Mutating a nanobody against a sigma factor domain

The target is an RNA polymerase sigma factor 70 region 4 type 2 domain-containing protein from Bacillota: MSVLIIIFFGEMSDDEKDLIDRVFSKMNIKMYNISLNMLRNKFDAEEAVAQTFLKIIDNIEKISALPCPRIEPYCVIILKNETMNIIRERKKIIHVEDVDYFGHIEGDYDIEEEYLETVNKEQLLSCINRLSDDEKFFVHLRFVNEMKFKDISELLGITEETAKKRSQRILKKIRLYYKEGEKSGQYG

The starting nanobody, our first reference, is: QVQLVESGGGLVQTGGSLRLSCAASGRTFDFYSIGWFRQAPGKEREFVSSITGISGDTFYANSVKGRFTISRDNAKNTVYLQMNSLKAEDTAVYYCAAEVGVLGPPEDESDYAYWGQGTQVTVSS

Folding the sequences together gives this model.
Amino acid sequence: MSVLIIIFFGEMSDDEKDLIDRVFSKMNIKMYNISLNMLRNKFDAEEAVAQTFLKIIDNIEKISALPCPRIEPYCVIILKNETMNIIRERKKIIHVEDVDYFGHIEGDYDIEEEYLETVNKEQLLSCINRLSDDEKFFVHLRFVNEMKFKDISELLGITEETAKKRSQRILKKIRLYYKEGEKSGQYG
Amino acid sequence: QVQLVESGGGLVQTGGSLRLSCAASGRTFDFYSIGWFRQAPGKEREFVSSITGISGDTFYANSVKGRFTISRDNAKNTVYLQMNSLKAEDTAVYYCAAEVGVLGPPEDESDYAYWGQGTQVTVSS
């Protein structure tokens, strides 16, 4: 009985179970906070994390075969994919093209509404939407979650210098898109 | 660790087509983003195209959009670059490169840790 059960469930080794437990213990709260800041909805953030761990479990044999320094960063990639899937689903259902999920304009009472609120919000969102999902996620980590480069480097398994360079290249893209919109009148 | 081998290069006339292959070792290939880069004699290596791991999103340099198509076959651990309407300017050594989860700009070669040896593509006029 127990030998047949072990053989039948031998699809998941003790090492694989330990890995799942380690990733969950280390990362579940961090994943939730990242997704919550991106989704601005507690239930959607819980769904993103749950789907992430389902994908980790479903792929645990392959994930455990990655180089050790890449395992946790790859789990963050799974979280990015599940979070972006929910963002796309909300856009279809809710028509939230003008919703600012970066949170940079919430209730700024002292700023003239016509000058800052309309112009910067729409054009900046348009520029960010032209980025890839990977670049959008990095923008969220850096600017919405306000993560320091040291923390990003640990999360993604990259050097702080690499994180800084990614940030600079992504900002350069956003500035280029913004300048294109001003010249063509797309912003207006 | 992943090892990459490019194939499918050769000599072709302007307007012709070639299909490059990037074959990878290892059972974790599905998780790797694969980028194609090229280097012409005397020029810097430049981005051509890439495809992400799990999501399969594709990206193209402006110079190849509409002419090149990237695809992947995870059952064969292979990424393909279909190159149509080839021009003399496409003459280069083509390299495939890989990394788990490239979260930066897809054209940034410094984000790819693993590189193939390259395959020569020559487009004669």

The largely helical site includes a hydrophobic stretch (target Leu66, Tyr74, Ile77) and charged residues such as Lys62, Asp134 and Arg166. All structures and binding effects here are computed, not measured, and may be mistaken. Numbering is sequential along each chain, not by antibody convention. Mutated residues belong to the binder, and the partners they touch belong to the target.

1. What is the expected effect of F31L/V100N? Phe31 in CDR1 nestles among target Asn59, Lys62, Ile63, Leu66 and Tyr74. Val100 in CDR3 meets Tyr74 and hydrogen-bonds to Arg70 through its backbone. Prediction: Likely much impaired, with no reliable placement on the target. A lost ring and a polar amide could both weaken packing around Tyr74.

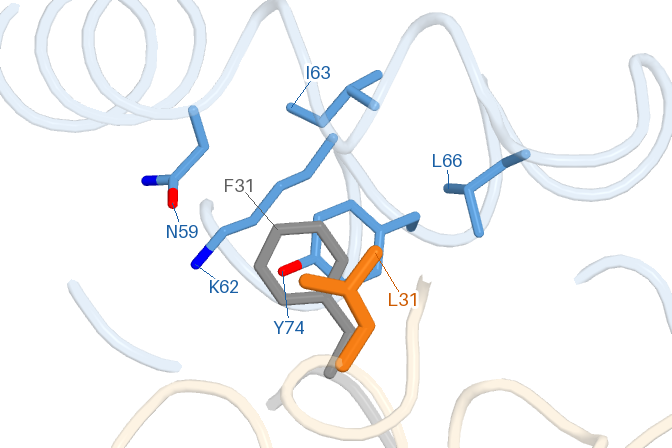
F31L beside Ile63, Leu66 and Tyr74, with the old side chain gray, the new orange and target residues blue. These views use one predicted model apiece and draw its polar contacts as dashes; the text goes by what most predictions agree on, which may be fewer bonds.

2. Does T28F/V100N/P105S/D108L improve or worsen binding? Besides Val100, it replaces Thr28, against target Ala65 and Leu66, Pro105, against Ile170, and Asp108, against Arg169. Prediction: Worsens it greatly, leaving the binding mode uncertain. Removing proline may slacken CDR3, though the recurring V100N is also suspect.

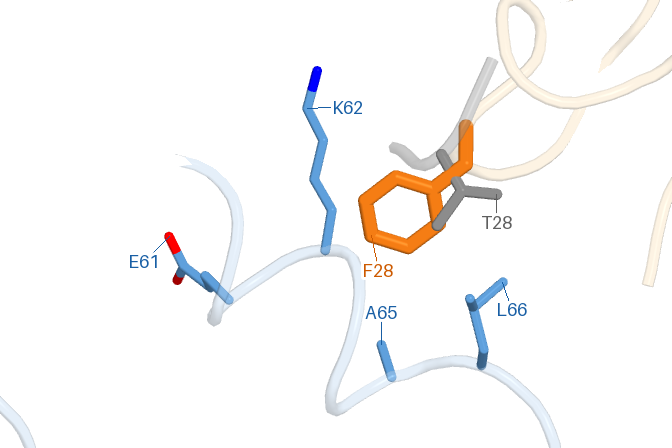
T28F with target Lys62, Ala65 and Leu66.

3. Should R27Q/T52V/V100T/E107D be avoided? Arg27 and Glu107 form salt bridges with target Glu61 and Lys173, Thr52 grazes Asp134, and Val100 rests on Tyr74. Prediction: Yes, binding drops steeply and no convincing complex emerges. Glutamine lacks arginine's charge, and threonine makes position 100 more polar; either could contribute.

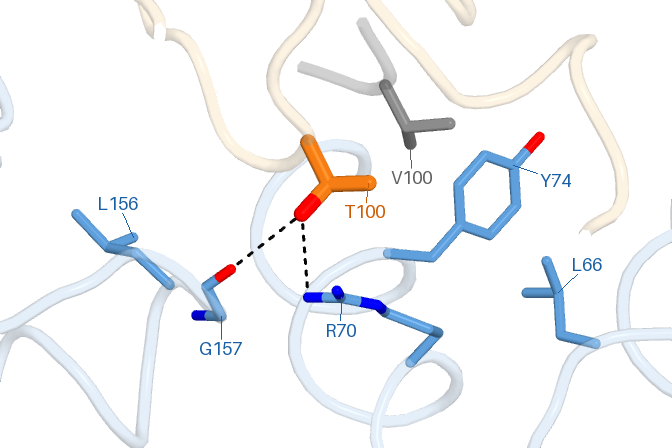
V100T with target Leu66, Arg70 and Tyr74.

4. With F31Y/I54Y/S55H/P105N, is binding tightened or loosened? Phe31 and CDR2's Ile54 both touch target Tyr74, Ser55 brushes Asn81, and Pro105 meets Ile170. Prediction: Much loosened, with no dependable docking. An added hydroxyl may fit poorly in Phe31's niche, but no mutation is tested alone.

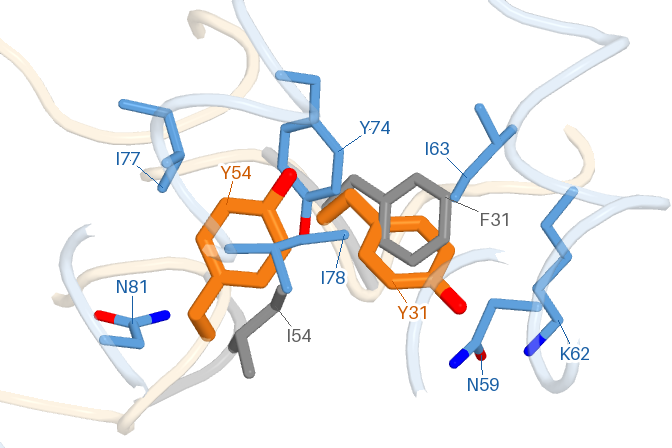
F31Y and I54Y overlaid on the reference pose, near target Ile63, Tyr74 and Ile77.

5. What is expected of V100N/L103G? Val100 lies on target Tyr74, while Leu103 reaches among Ile77, Lys80, Asp134, Phe137 and Leu156. Prediction: Likely severely impaired, without a settled orientation. Glycine would empty this largely hydrophobic pocket, although V100N again confounds the explanation.

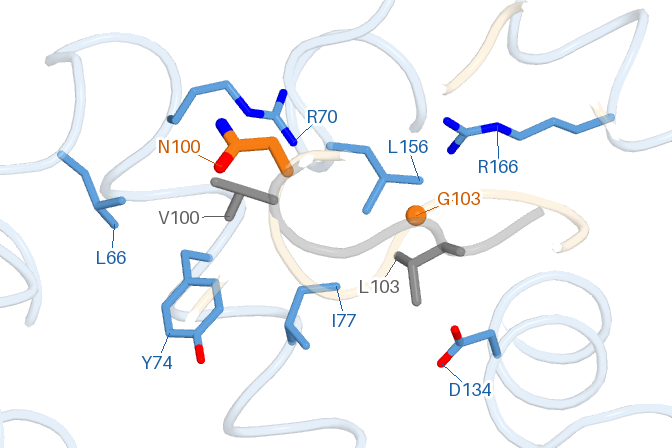
L103G and V100N overlaid on the reference pose, near target Tyr74, Ile77 and Leu156.

6. Can you tell whether V102L/L103I helps or harms binding? Val102 skims target Asp134, and Leu103 occupies the pocket. Prediction: Helps it, making this mutant the reference. Ile103 keeps the pocket contacts except Lys80 and gains a backbone hydrogen bond to Arg166, while Leu102 grazes Arg70 and Ile77. Binder Ser55 now hydrogen-bonds to target Asn81. Retaining aliphatic side chains may let the loops settle better.

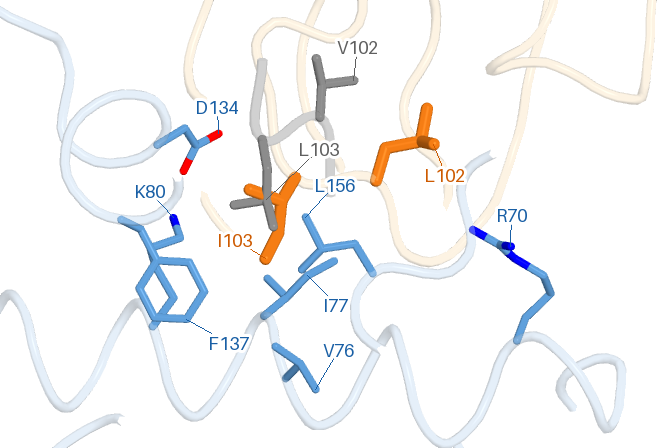
L103I and V102L with target Ile77, Phe137 and Leu156.

7. Is I54L/E107Y one to avoid? Ile54 leans on target Tyr74, and Glu107 now only brushes Arg169. Prediction: Not necessarily; it looks neutral, and the reference stays. Leu54 extends its packing to Ile77, Ile78 and Asn81, and Tyr107 lies against Arg169. The extra contacts bring no evident gain, perhaps offset by the lost charge.

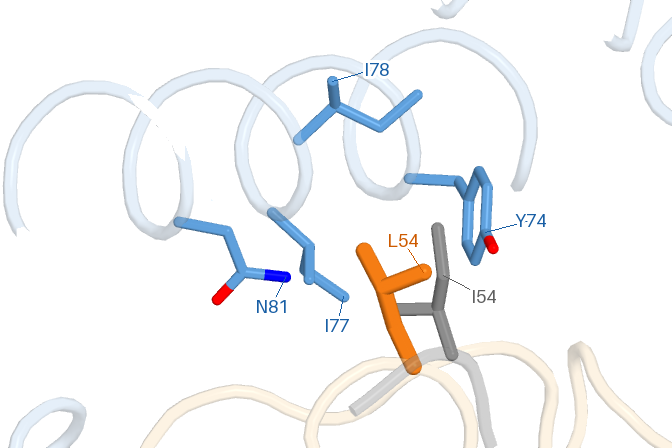
I54L with target Tyr74, Ile77, Ile78 and Asn81.

8. Does V100Y/G101L tighten or loosen binding? Val100 sits against target Leu66, Arg70 and Tyr74, and Gly101 passes lightly over Pro73, Ile77 and their neighbors. Prediction: Loosens it drastically, leaving no credible arrangement. There is probably too little room here for the added bulk.

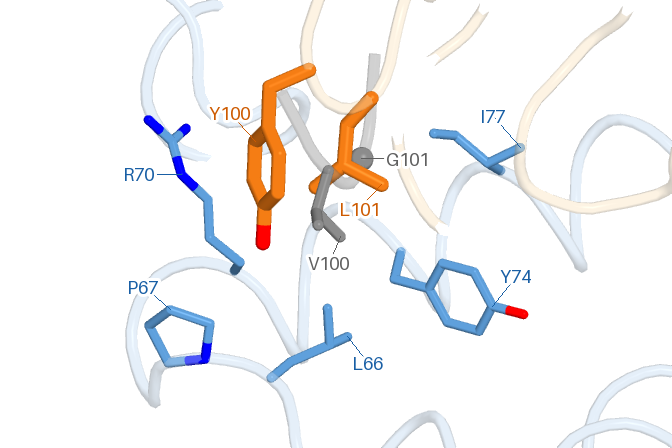
V100Y and G101L with target Arg70, Tyr74 and Ile77.

9. How should F31I/I103L/D111Y/Y114F compare with the reference? Phe31 and Ile103 fill their hydrophobic niches, Asp111 pairs with target Arg166, and Tyr114 skims Pro67. Prediction: Likely far weaker, with its placement unresolved. Leu103 docked in the starting design, so losing the ring at 31 or the salt bridge at 111 seems a likelier cause.

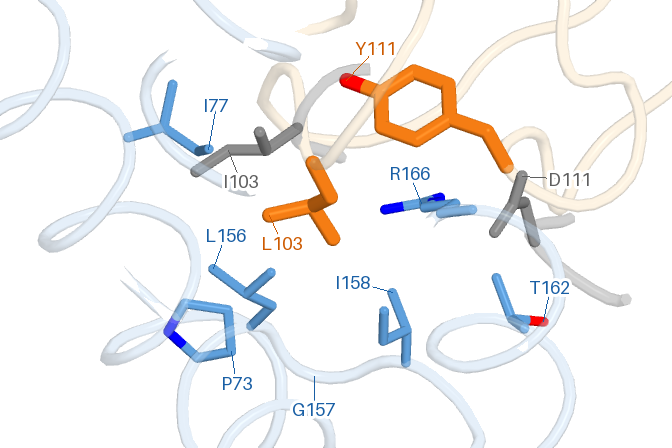
I103L and D111Y with target Ile77, Leu156 and Arg166.

10. Is binding improved or worsened by D30S/V100N? Asp30 forms a salt bridge with target Lys62, and Val100 contacts Leu66, Arg70 and Tyr74. Prediction: Greatly worsened, and no trustworthy complex forms. Serine gives up the charge pairing, while asparagine probably suits the hydrophobic surface poorly.

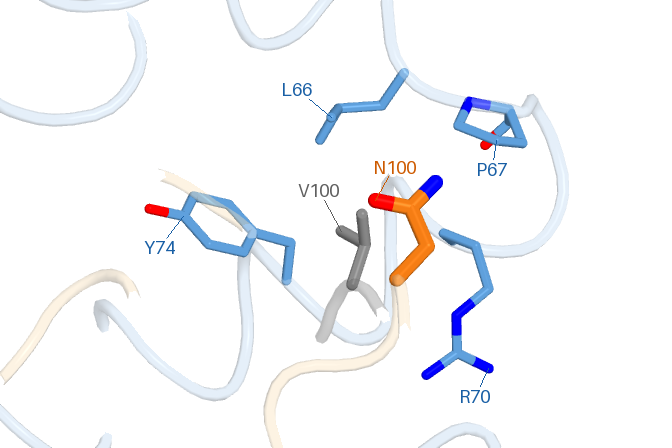
V100N overlaid on the reference pose, near target Leu66, Arg70 and Tyr74.

11. Should I34M/I54Y/L102V/I103L be avoided? Ile34 has no lasting target contact, Ile54 touches Tyr74, Leu102 grazes Arg70 and Ile77, and Ile103 fills the pocket. Prediction: No, it boosts binding and becomes the reference. Tyr54 packs against Ile77 and hydrogen-bonds to Asp134, though binder Ser55 loses its bond to Asn81. Leu103 regains Lys80, Val102 stays peripheral, and Met34 remains off the interface. Positions 102 and 103 have reverted, so the gain over the start comes from I34M/I54Y, plausibly through tyrosine's ring and hydroxyl.

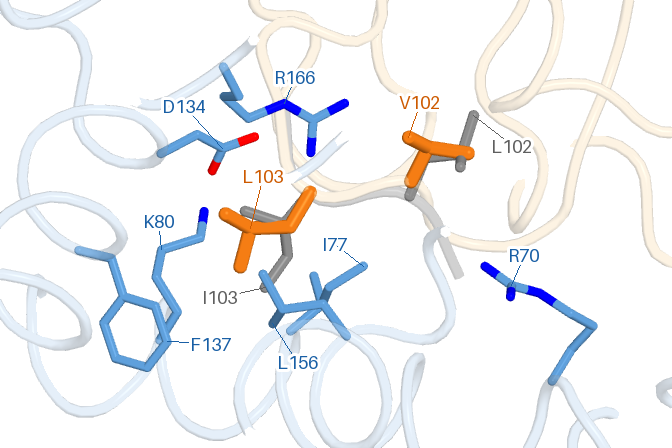
I103L and L102V with target Ile77, Lys80 and Phe137.

12. With Y54R/P105I, does binding grow tighter or looser? Tyr54 links target Ile77 and Asp134, while Pro105 touches Glu135 and bonds through its backbone to Arg166. Prediction: Far looser, with no clear binding mode. Arginine may be unwelcome near target Lys80, and isoleucine cannot constrain the loop as proline does.

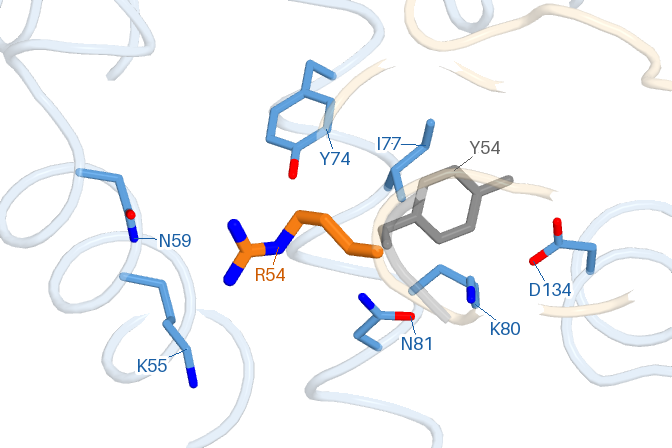
Y54R overlaid on the reference pose, near target Ile77, Lys80 and Asp134.

13. What outcome do you expect from V102F/L103I? Val102 lightly touches target Arg70 and Ile77, and Leu103 sits in the pocket. Prediction: Likely heavily impaired. Ile103 keeps the pocket and adds Val76, but Phe102 only skims Ile77, Leu156, Ile158 and Arg166. Binder Pro105 loses its hydrogen bond, and Thr28 its packing. Since Ile103 was tolerated earlier, the ring may be displacing the loops.

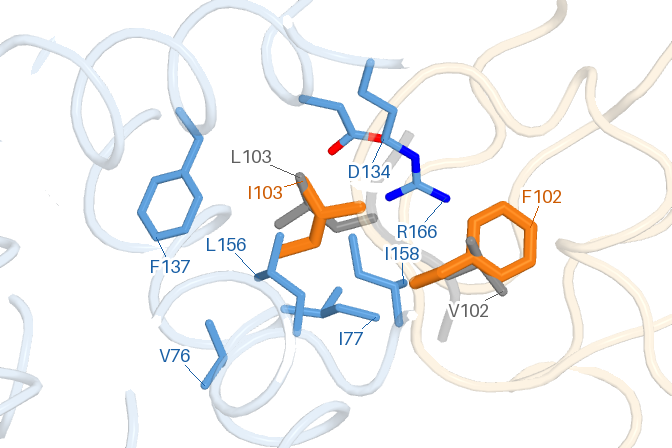
L103I and V102F with target Val76, Ile77, Leu156 and Ile158.

14. Can you tell whether F59S/V102W improves or worsens binding? Binder Phe59 just reaches target Ser132, and Val102 brushes Arg70 and Ile77. Prediction: Worsens it. Ser59 makes no stable contact, and Trp102 lies against Ile158 and Thr162. Binder Asp108 gains a salt bridge to Lys165, but the Ser110 bond to Thr162 and Asp111 bridge to Arg166 disappear. Again an aromatic ring seems to disturb CDR3.

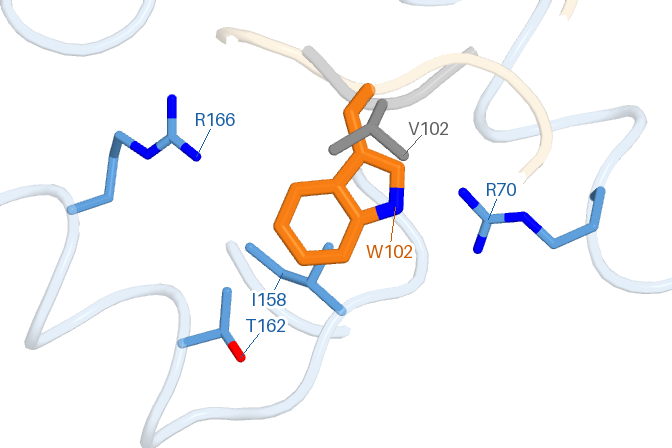
V102W with target Ile158, Thr162 and Arg166.

15. Is G104Y/P105N best avoided? The backbones of Gly104 and Pro105 hydrogen-bond to target Asp134 and Arg166, respectively. Prediction: Yes, binding drops. Tyr104 packs against Leu156 and Ile158 and bonds to Arg166, while Asn105 bonds to the Thr162 backbone. However, binder Val100 loses Tyr74 and its bond to Arg70, and Leu103 loses Ile77. The glycine-proline pair probably shapes the loop to seat both residues.

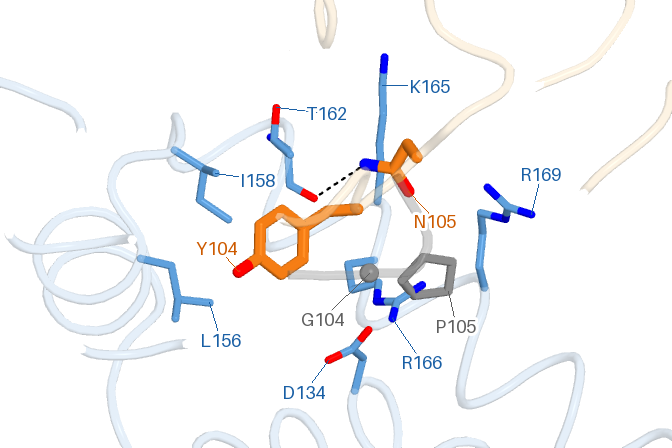
G104Y and P105N with target Leu156, Thr162 and Arg166.

16. Is binding tightened or loosened by V100S/G104R? Val100 packs beside target Tyr74, and Gly104 bonds to Asp134. Prediction: Sharply loosened, with docking left uncertain. Serine offers little hydrophobic surface, and arginine may crowd the turn or repel target Arg166.

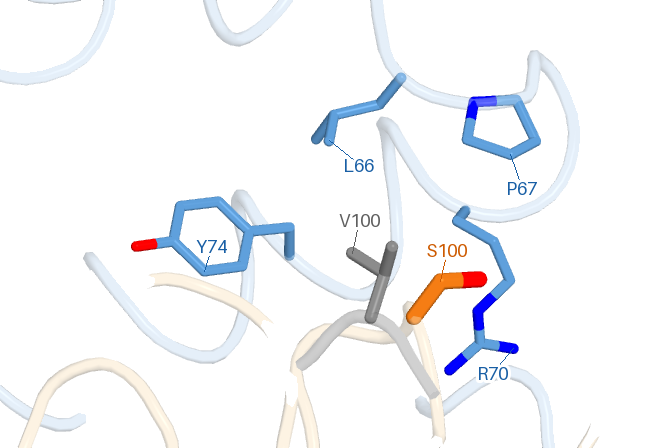
V100S overlaid on the reference pose, near target Leu66, Arg70 and Tyr74.

17. What is the expected result of D30W/Y114I? Asp30 pairs with target Lys62, and Tyr114 grazes Pro67. Prediction: Likely much weaker than the reference. The nanobody shifts, with Trp30 against Lys62, Leu66 and Tyr74, and Ile114 out of steady contact. Binder Phe31 loses Lys62 and Ile63, suggesting that tryptophan competes for its niche while sacrificing the salt bridge.

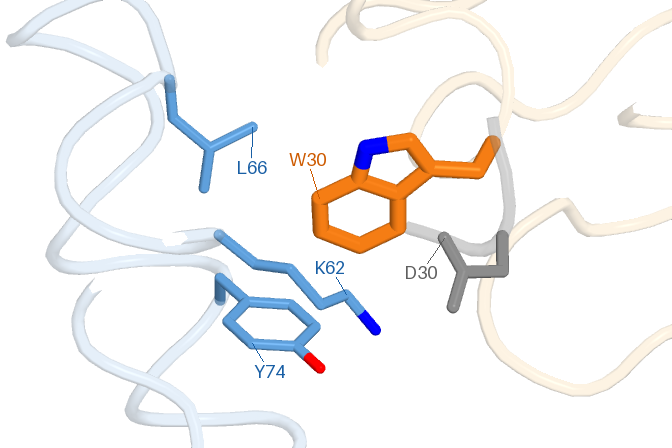
D30W with target Lys62, Leu66 and Tyr74.

18. Does R27W/F31V/L103Y/D108Q improve or worsen binding? Arg27 and Asp108 form salt bridges with target Glu61 and Arg169, while Phe31 and Leu103 fill their niches. Prediction: Worsens it severely, with no reliable fit. Both charges vanish, valine probably underfills one niche, and tyrosine may overfill the other.

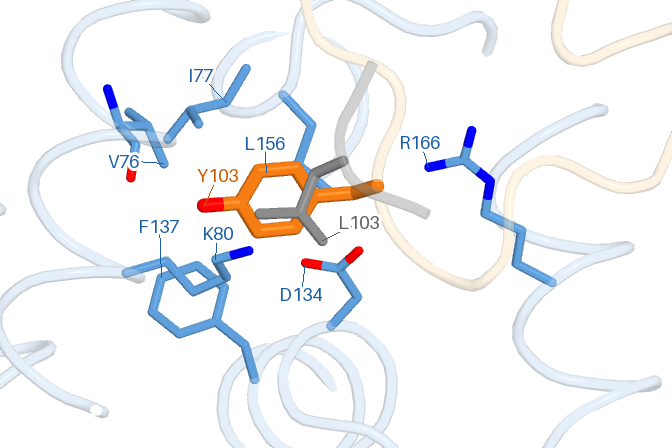
L103Y with target Ile77, Phe137 and Leu156.

The best design is mutant 11, which differs from the start by I34M/I54Y and is predicted to bind far better, in a confidently modelled complex: QVQLVESGGGLVQTGGSLRLSCAASGRTFDFYSMGWFRQAPGKEREFVSSITGYSGDTFYANSVKGRFTISRDNAKNTVYLQMNSLKAEDTAVYYCAAEVGVLGPPEDESDYAYWGQGTQVTVSS

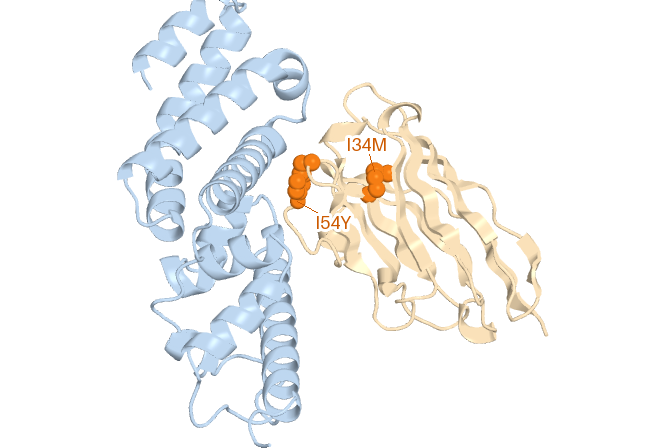
The final complex, with the target pale blue, the binder pale orange and side chains changed from the start as orange spheres.

The predictions favor well-fitted hydrophobic side chains at the binder's core positions: phenylalanine at 31, valine at 100, and leucine or isoleucine at 103. Tyrosine at 54 appears to suit both target Ile77 and Asp134. Position 102 does best with valine or leucine, followed by glycine and proline at 104 and 105.

Around this core, the modelled interface favors complementary charges: binder Arg27 for target Glu61, Asp30 for Lys62, Glu99 for Arg70, Glu107 and Asp108 for Arg169, and Asp111 for Arg166. Of these, Glu107 looks replaceable.

The predictions argue against polar or bulky replacements at 100, aromatics at 102, replacing Phe31 or Asp30, and new contacts gained by displacing the core. Because every mutant combines mutations, these single-position preferences remain inferences.